Side-chain replacements in an antibody Fv against a bacterial ferredoxin

The target is a bacterial ferredoxin: MNAIFITPAGETLHVEVAEGDSLMHAATFAGVPGILGECGGSCSCATCHVFVEQPALDALEPMGTAEAEALEWTAEPRRHNSRLCCQLRMSAALEGITVRIAATQN

The starting Fv, heavy and light variable domains: VH: QVQLVQSGAEVKKPGASVKVSCKGSGYTFTDHVMHWVRQAPGQRLEWIGEIHLEYGKAYYNQKFKGRVTLTVDISASTAYMELSSLRSEDTAVYYCARQSTDESMPATFDVWGQGTLVTVSS VL: DVVMTQSPLSLPVTPGEPASISCRSSQSLVDENGFSYLNWYLQKPGQSPQLLIYGGSNRFSGVPDRFSGSGSGTDFTLKISRVEAEDVGVYYCMQNHYTPITFGQGTKVEIK

Co-folded model of the target and the binder:
Amino acid sequence: MNAIFITPAGETLHVEVAEGDSLMHAATFAGVPGILGECGGSCSCATCHVFVEQPALDALEPMGTAEAEALEWTAEPRRHNSRLCCQLRMSAALEGITVRIAATQN
Amino acid sequence: QVQLVQSGAEVKKPGASVKVSCKGSGYTFTDHVMHWVRQAPGQRLEWIGEIHLEYGKAYYNQKFKGRVTLTVDISASTAYMELSSLRSEDTAVYYCARQSTDESMPATFDVWGQGTLVTVSS
Amino acid sequence: DVVMTQSPLSLPVTPGEPASISCRSSQSLVDENGFSYLNWYLQKPGQSPQLLIYGGSNRFSGVPDRFSGSGSGTDFTLKISRVEAEDVGVYYCMQNHYTPITFGQGTKVEIK
């Protein structure tokens, strides 16, 4: 399945993501710049901040309490479409999901 | 007809809790995010939080952290807001509002309840 | 939190005349795709708020065309081309680009 990462510079990166795998894991494996993931997806570091674009935004399950709390600590201000991409798991509903990487992660 | 009907006015003493209900009808209740907003006398509207009704998952304005709980009874098509440790500053009209599912107008409140006056006085 | 500032706070108008309400935000409300997360609501006397304008400039279903919204970034305007008696109430701008959702102070429009 495919996820699209837009870098702060505006470059579009197509990343293959296995069903059930996190967007952060696939992005770090593919070498996508700007995704730090310092806590390995535990939601404690907030270093995988992205802005989810439509239509996928409306298809997301609500974030968990840990993610919602971690988003209070992101370096770039939290938006209504802010997520931690370690918490976004690929599924058929999210095929072709587009995310914008936050310009500042730390 | 799409409608949100709230419970009646409440008078409470400081330190008590209040639970306001919001019953939806005329649409698929769990398809919409429900928001809660209040308006104290002479003050602007203030967002309290939202609840994703299908999952029962709520997010809160940090101003109310620890004092507000949003819940839902899906079988009754009713959302609830409970505010604890009431103070006189909590005197306000409390509204529920549903978020539109129309992707062309994201983040809009297209239907509002009639409001519930909560008065906190000693 | 994004601070929303409305001007004027009180707007007495003569029926049939235009009205204009300003809303400024402390942060840009426009995303990378050009969408503005700025809404206008009207609260008529004794009623709950009702949606008028979404996306900065789009009229909600059933809203008369005498209402128009404009602006971008941090500066937004609601205009009523010819005020009618049914237009009295308090007008609020609201942003939902950033969490938490925040509202302006309100502009009370009344007939003089």

The site is made mostly of target loops and short helical stretches. Heavy CDR2 sits over target Glu61 to Ala68, and heavy CDR3 approaches target Asp58. Light CDR3 runs along the target loop from Pro77 to His80, while light CDR1 reaches target Glu53, Arg79, His80 and Arg100. Numbering is sequential along each chain and follows no antibody scheme. All structures and binding changes here are computed predictions, not measurements. Each variant is built on and compared with the reference, meaning the best design so far.

Light Ile101Phe comes out ahead of the starting design in the prediction. Isoleucine at this CDR3 position has no consistent contact with the target, whereas phenylalanine rests against target His80. The larger, flat side chain probably reaches an imidazole ring that isoleucine cannot cover. Heavy Lys57 loses its contacts with target Gly64 and Thr65, but the variant still becomes the reference.

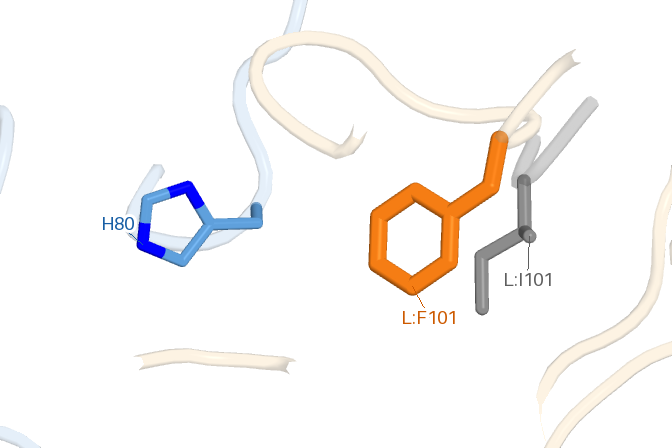
Light Ile101Phe beside target His80, with the old side chain in gray, the new one in orange and the target in blue. Throughout, dashed lines are the polar contacts of just the one model drawn; some don't hold up in repeat predictions, and the text doesn't count them.

Heavy Glu103Lys, in CDR3, comes out behind in the prediction. The glutamate lies against target Pro55 and close to the like charge of target Asp58. Lysine gives up the proline contact and forms a salt bridge with that aspartate. On paper this is an attractive exchange, so the contacts do not explain the result. Glutamate stays.

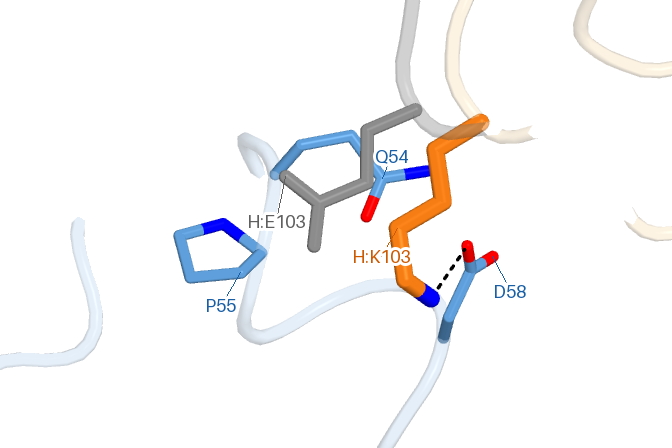
Heavy Glu103Lys with target Gln54, Pro55 and Asp58.

With light Thr99Val, the prediction puts the variant ahead. Both residues make a backbone-to-backbone hydrogen bond from CDR3 to target Arg78, and valine also nestles against that residue. It has nearly the shape of threonine, with a methyl in place of the hydroxyl, which may better suit the nonpolar part of the arginine. Valine is carried forward.

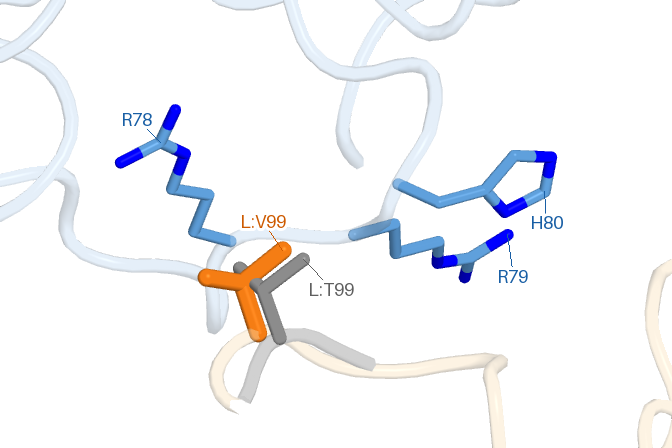
Light Thr99Val alongside target Arg78, Arg79 and His80.

Light Glu32Phe lands far behind in the prediction. In the reference, this CDR1 glutamate forms salt bridges with target Arg79 and Arg100. Phenylalanine still leans on Arg100 but cannot pair with either charge, and heavy Glu103 also loses touch with target Gln54. The likely cost is leaving a basic patch without its acidic partner, and the replacement is dropped.

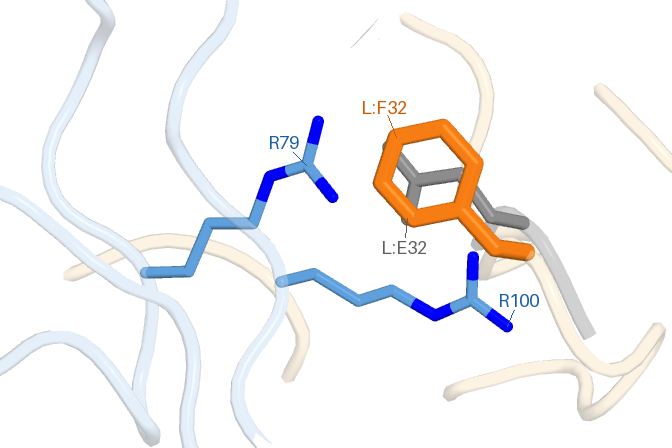
Light Glu32Phe with target Arg79 and Arg100.

Heavy Glu103Pro/Pro106Ser comes out about level with the reference in the prediction and is not kept. Proline at 103 removes the charge near target Asp58, but trades contact with target Gln54 and Pro55 for a mere brush with Gln54 and Asp58. Serine at 106 loses a marginal contact with target His80. Either these CDR3 side chains matter little or their effects cancel.

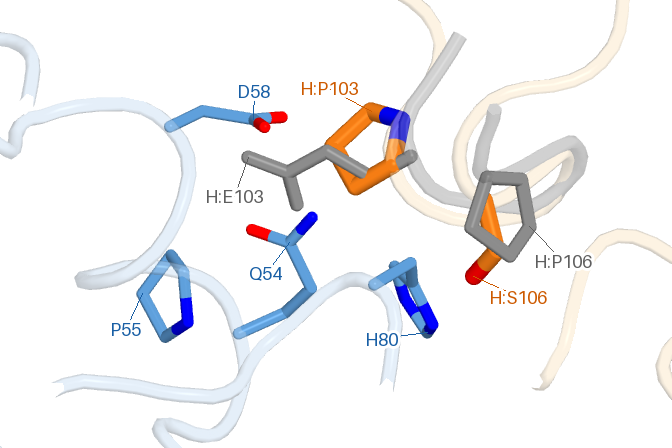
Heavy Glu103Pro/Pro106Ser with target Gln54, Pro55, Asp58 and His80.

For light Gln27Met/Asn33Lys, the prediction is essentially unchanged. Methionine reaches target Pro77, where glutamine has no lasting contact. Lysine exchanges the asparagine's hydrogen bonds to target Glu53 and Arg100 for a salt bridge with Glu53. Gains and losses within CDR1 may balance, although the pair cannot show that directly. The reference stands.

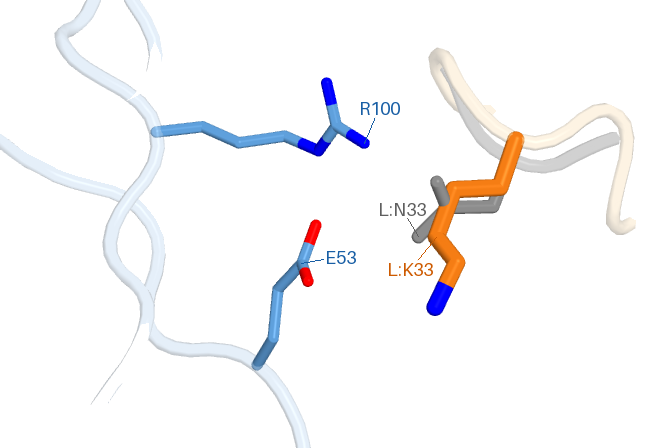
Light Asn33Lys with target Glu53 and Arg100.

Light Phe35Asn/His97Phe comes out ahead in the prediction, and both replacements enter the reference. Position 35, in CDR1, makes no stable target contact with either side chain. At 97, in CDR3, phenylalanine does what histidine does, lying against target Arg79 while its backbone hydrogen bonds to that of target His80. A benzene ring may be a better partner for arginine, but the contacts look alike and neither replacement is tested alone, so the credit belongs to the pair.

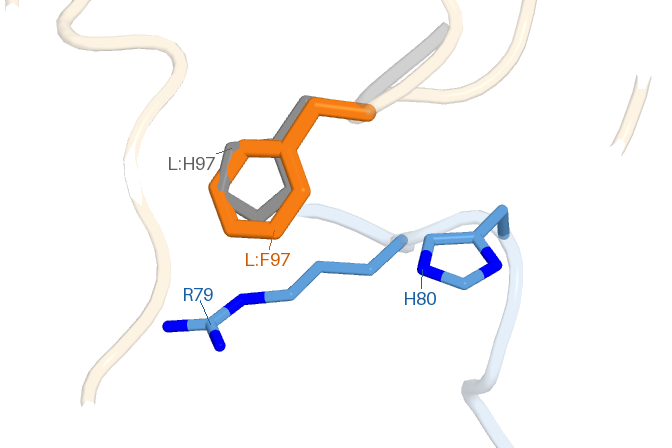
Light His97Phe beside target Arg79 and His80.

The prediction places light Tyr37Asp far behind. This CDR1 tyrosine presses against target His80, and aspartate offers a hydrogen bond to the same residue instead. That bond apparently cannot make up for the lost aromatic surface, perhaps partly because a carboxylate is costly to strip of water at an interface. Tyrosine remains.

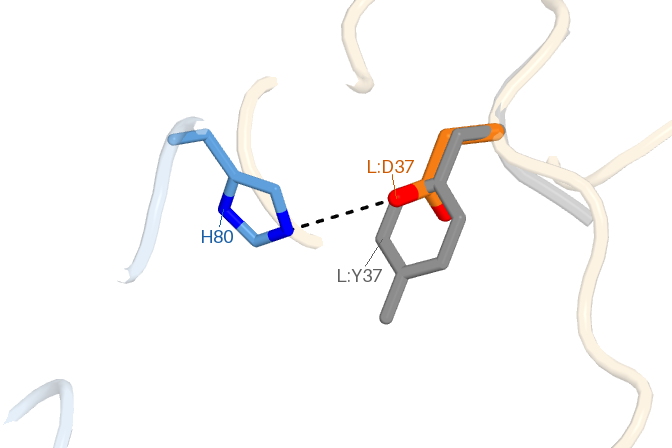
Light Tyr37Asp next to target His80.

Light Phe97Tyr/Val99Ser falls far behind in the prediction and is set aside. Tyrosine retains the phenylalanine's interactions, adding a hydrogen bond to target Arg79 and contact with target His80, while serine preserves the valine's contacts with target Arg78. Elsewhere, light Tyr37 gains a hydrogen bond to His80, but light Phe101 comes away from it, and heavy Glu103 leaves target Pro55. The new hydroxyls may disturb the fit around the histidine, though the blame cannot be divided between them. Extra hydrogen bonds do not guarantee a better predicted interface.

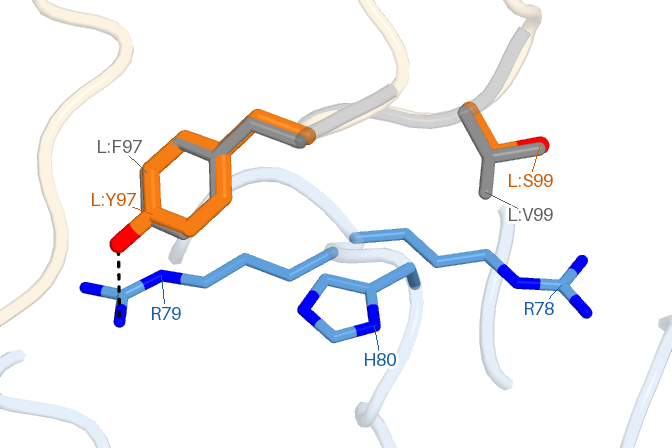
Light Phe97Tyr/Val99Ser with target Arg78, Arg79 and His80.

Heavy Tyr55Arg is neither clearly ahead nor behind in the prediction. The CDR2 tyrosine lies across target Glu61 and Pro62. Arginine keeps the proline contact and makes a salt bridge with the glutamate, which seems an even trade of ring surface for charge pairing. The reference keeps its tyrosine.

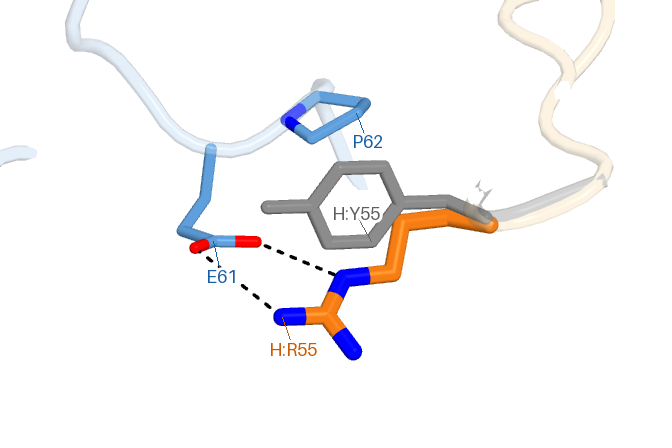
Heavy Tyr55Arg beside target Glu61 and Pro62.

With light Tyr98Glu, the variant comes out far behind in the prediction. Tyrosine at this CDR3 position spans target Pro77 and Arg79, whereas glutamate touches only Pro77 and forms no salt bridge with the arginine. Covering Arg79 with a ring seems to matter more here than placing an opposite charge nearby, and tyrosine is retained.

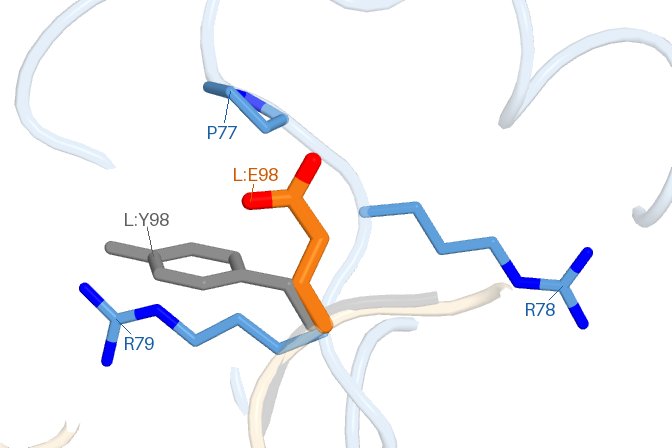
Light Tyr98Glu along target Pro77, Arg78 and Arg79.

Light Asn96His/Phe97Gln ends up far behind in the prediction and is discarded. Position 96 only grazes target His80 with either side chain. Glutamine at 97 holds the backbone hydrogen bond to His80 but no longer covers target Arg79. Light Phe101 also loses His80, and the heavy chain's contacts shift: Lys57 and Tyr59 gain some around target Pro62 to Thr65, while Lys65 loses a salt bridge with target Glu69 and Glu103 leaves target Pro55. Removing the ring at light 97 is a plausible cause, but the bulkier residue at 96 could contribute.

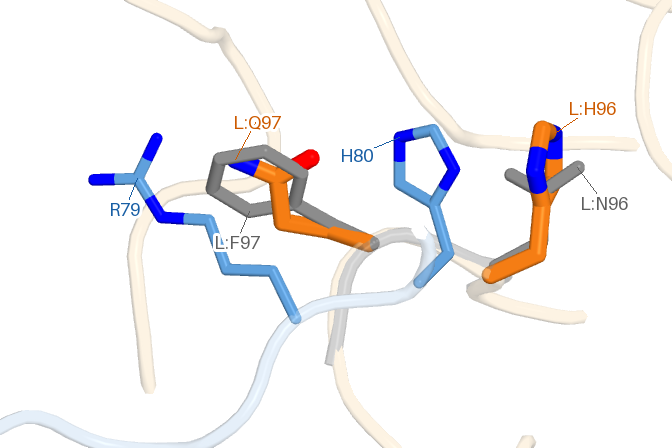
Light Asn96His/Phe97Gln with target Arg79 and His80.

Heavy Lys57Thr leaves the prediction about where it was. Both side chains touch target Pro62 from CDR2, which suggests that the length and charge of lysine add little in this reference. The replacement is not carried forward.

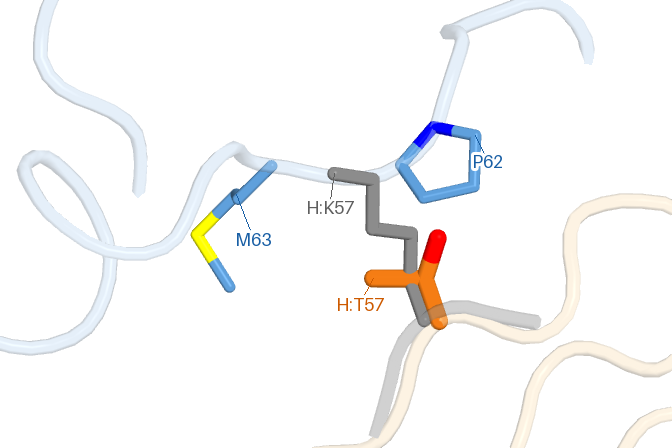
Heavy Lys57Thr near target Pro62 and Met63.

Light Glu32Tyr comes out far behind in the prediction. Like phenylalanine before it, tyrosine maintains contact with target Arg100 but gives up the salt bridge to target Arg79. Heavy Glu103 also slips off target Pro55. A hydroxyl on the ring is no rescue, which supports the idea that the negative charge is what counts. Glutamate stays in place.

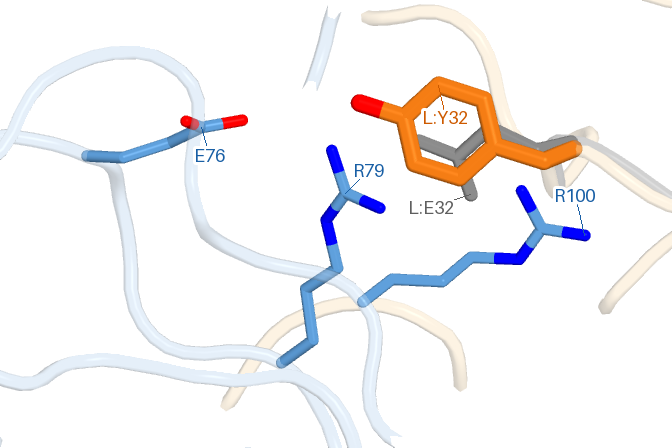
Light Glu32Tyr with target Glu76, Arg79 and Arg100.

Heavy His32Tyr comes out about even with the reference in the prediction. Neither side chain at this CDR1 position makes a persistent contact with the target, so the larger ring presumably has nothing to engage. Histidine is kept.

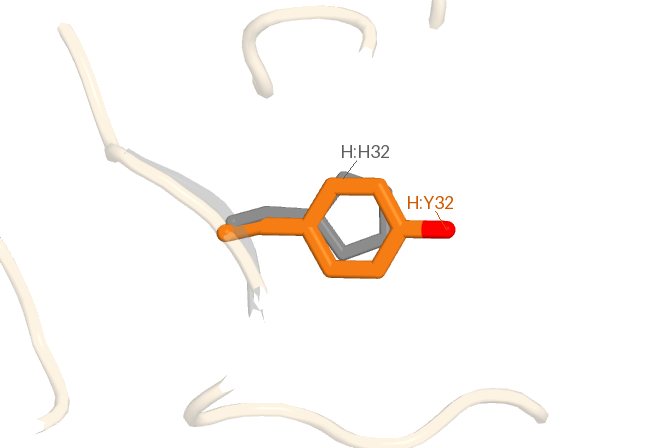
Heavy His32Tyr, with no target residue near enough to be shown.

The prediction has heavy Glu103Ala roughly tied with the reference, which is left as it is. Alanine removes the like charge near target Asp58 along with the close contact with target Gln54 and Pro55, and only skims Gln54 and Asp58. Since the glutamate appears dispensable, the earlier setback with lysine probably reflects something about lysine itself.

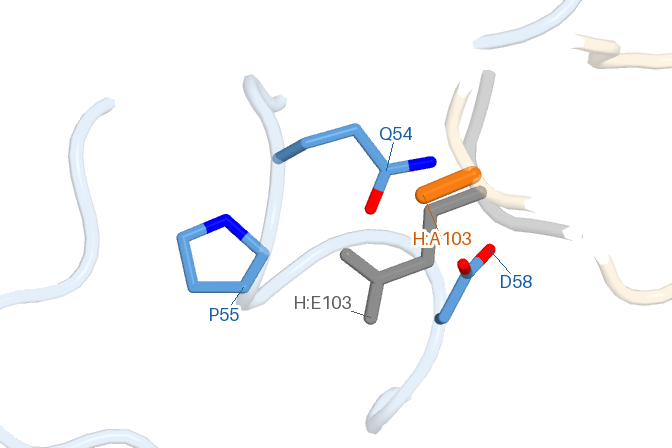
Heavy Glu103Ala with target Gln54, Pro55 and Asp58.

With heavy Thr101Asn, the prediction hardly moves. The CDR3 threonine makes only a glancing contact with target Asp58, and asparagine has no regular partner on the target. There seems to be little to lose at this edge of the site, and the reference retains threonine.

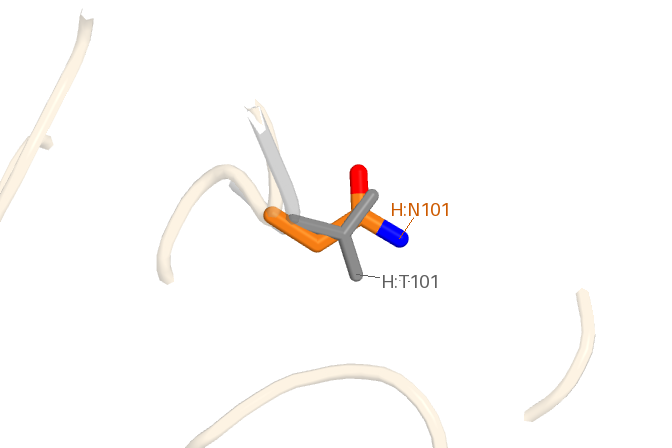
Heavy Thr101Asn, with no target residue close enough to appear.

The best design overall is light Phe35Asn/His97Phe/Thr99Val/Ile101Phe with an unchanged heavy chain. It comes out far ahead of the starting design in the prediction, and its interface is modelled with confidence.

Its sequence is: VH: QVQLVQSGAEVKKPGASVKVSCKGSGYTFTDHVMHWVRQAPGQRLEWIGEIHLEYGKAYYNQKFKGRVTLTVDISASTAYMELSSLRSEDTAVYYCARQSTDESMPATFDVWGQGTLVTVSS VL: DVVMTQSPLSLPVTPGEPASISCRSSQSLVDENGNSYLNWYLQKPGQSPQLLIYGGSNRFSGVPDRFSGSGSGTDFTLKISRVEAEDVGVYYCMQNFYVPFTFGQGTKVEIK

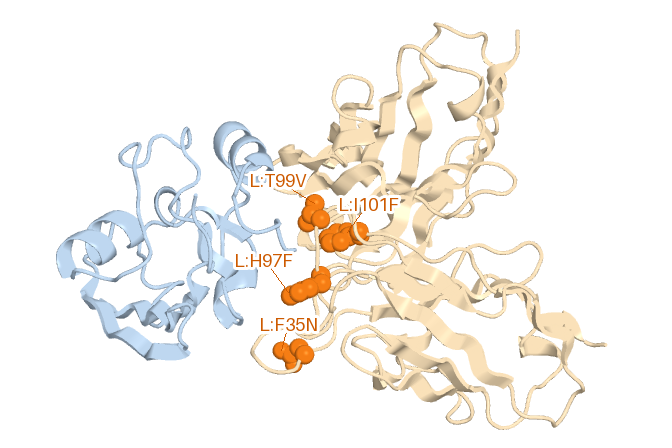
The whole final complex, with the target in pale blue, the Fv in pale orange and the side chains that differ from the start as orange spheres.

Taken together, the predictions favor a light chain that fits closely around the target loop from Pro77 to His80. They prefer aromatic side chains over the arginine and histidine at the end of that loop: light Tyr37 and Phe101 against target His80, and light Tyr98 across target Pro77 and Arg79. Light Phe97 on Arg79 fits the same pattern, although it is only ever changed alongside another residue. At light 99, nonpolar valine is preferred to threonine beside target Arg78, and the backbones of light 97 and 99 hydrogen bond to the loop. The charge that appears to matter most is light Glu32, paired with target Arg79 and lying against target Arg100.

The heavy chain is more forgiving at the positions tried. Its CDR2 accepts arginine at 55 or threonine at 57 with the contact to target Pro62 intact, and heavy 103 tolerates alanine, though lysine there falls behind. What the predictions disfavor most is exchanging the acid at light 32 for an aromatic ring, putting an acid in place of light Tyr37 or Tyr98, and the paired polar replacements within light 96 to 99. At this site, a new hydrogen bond or salt bridge is not enough by itself to improve predicted binding.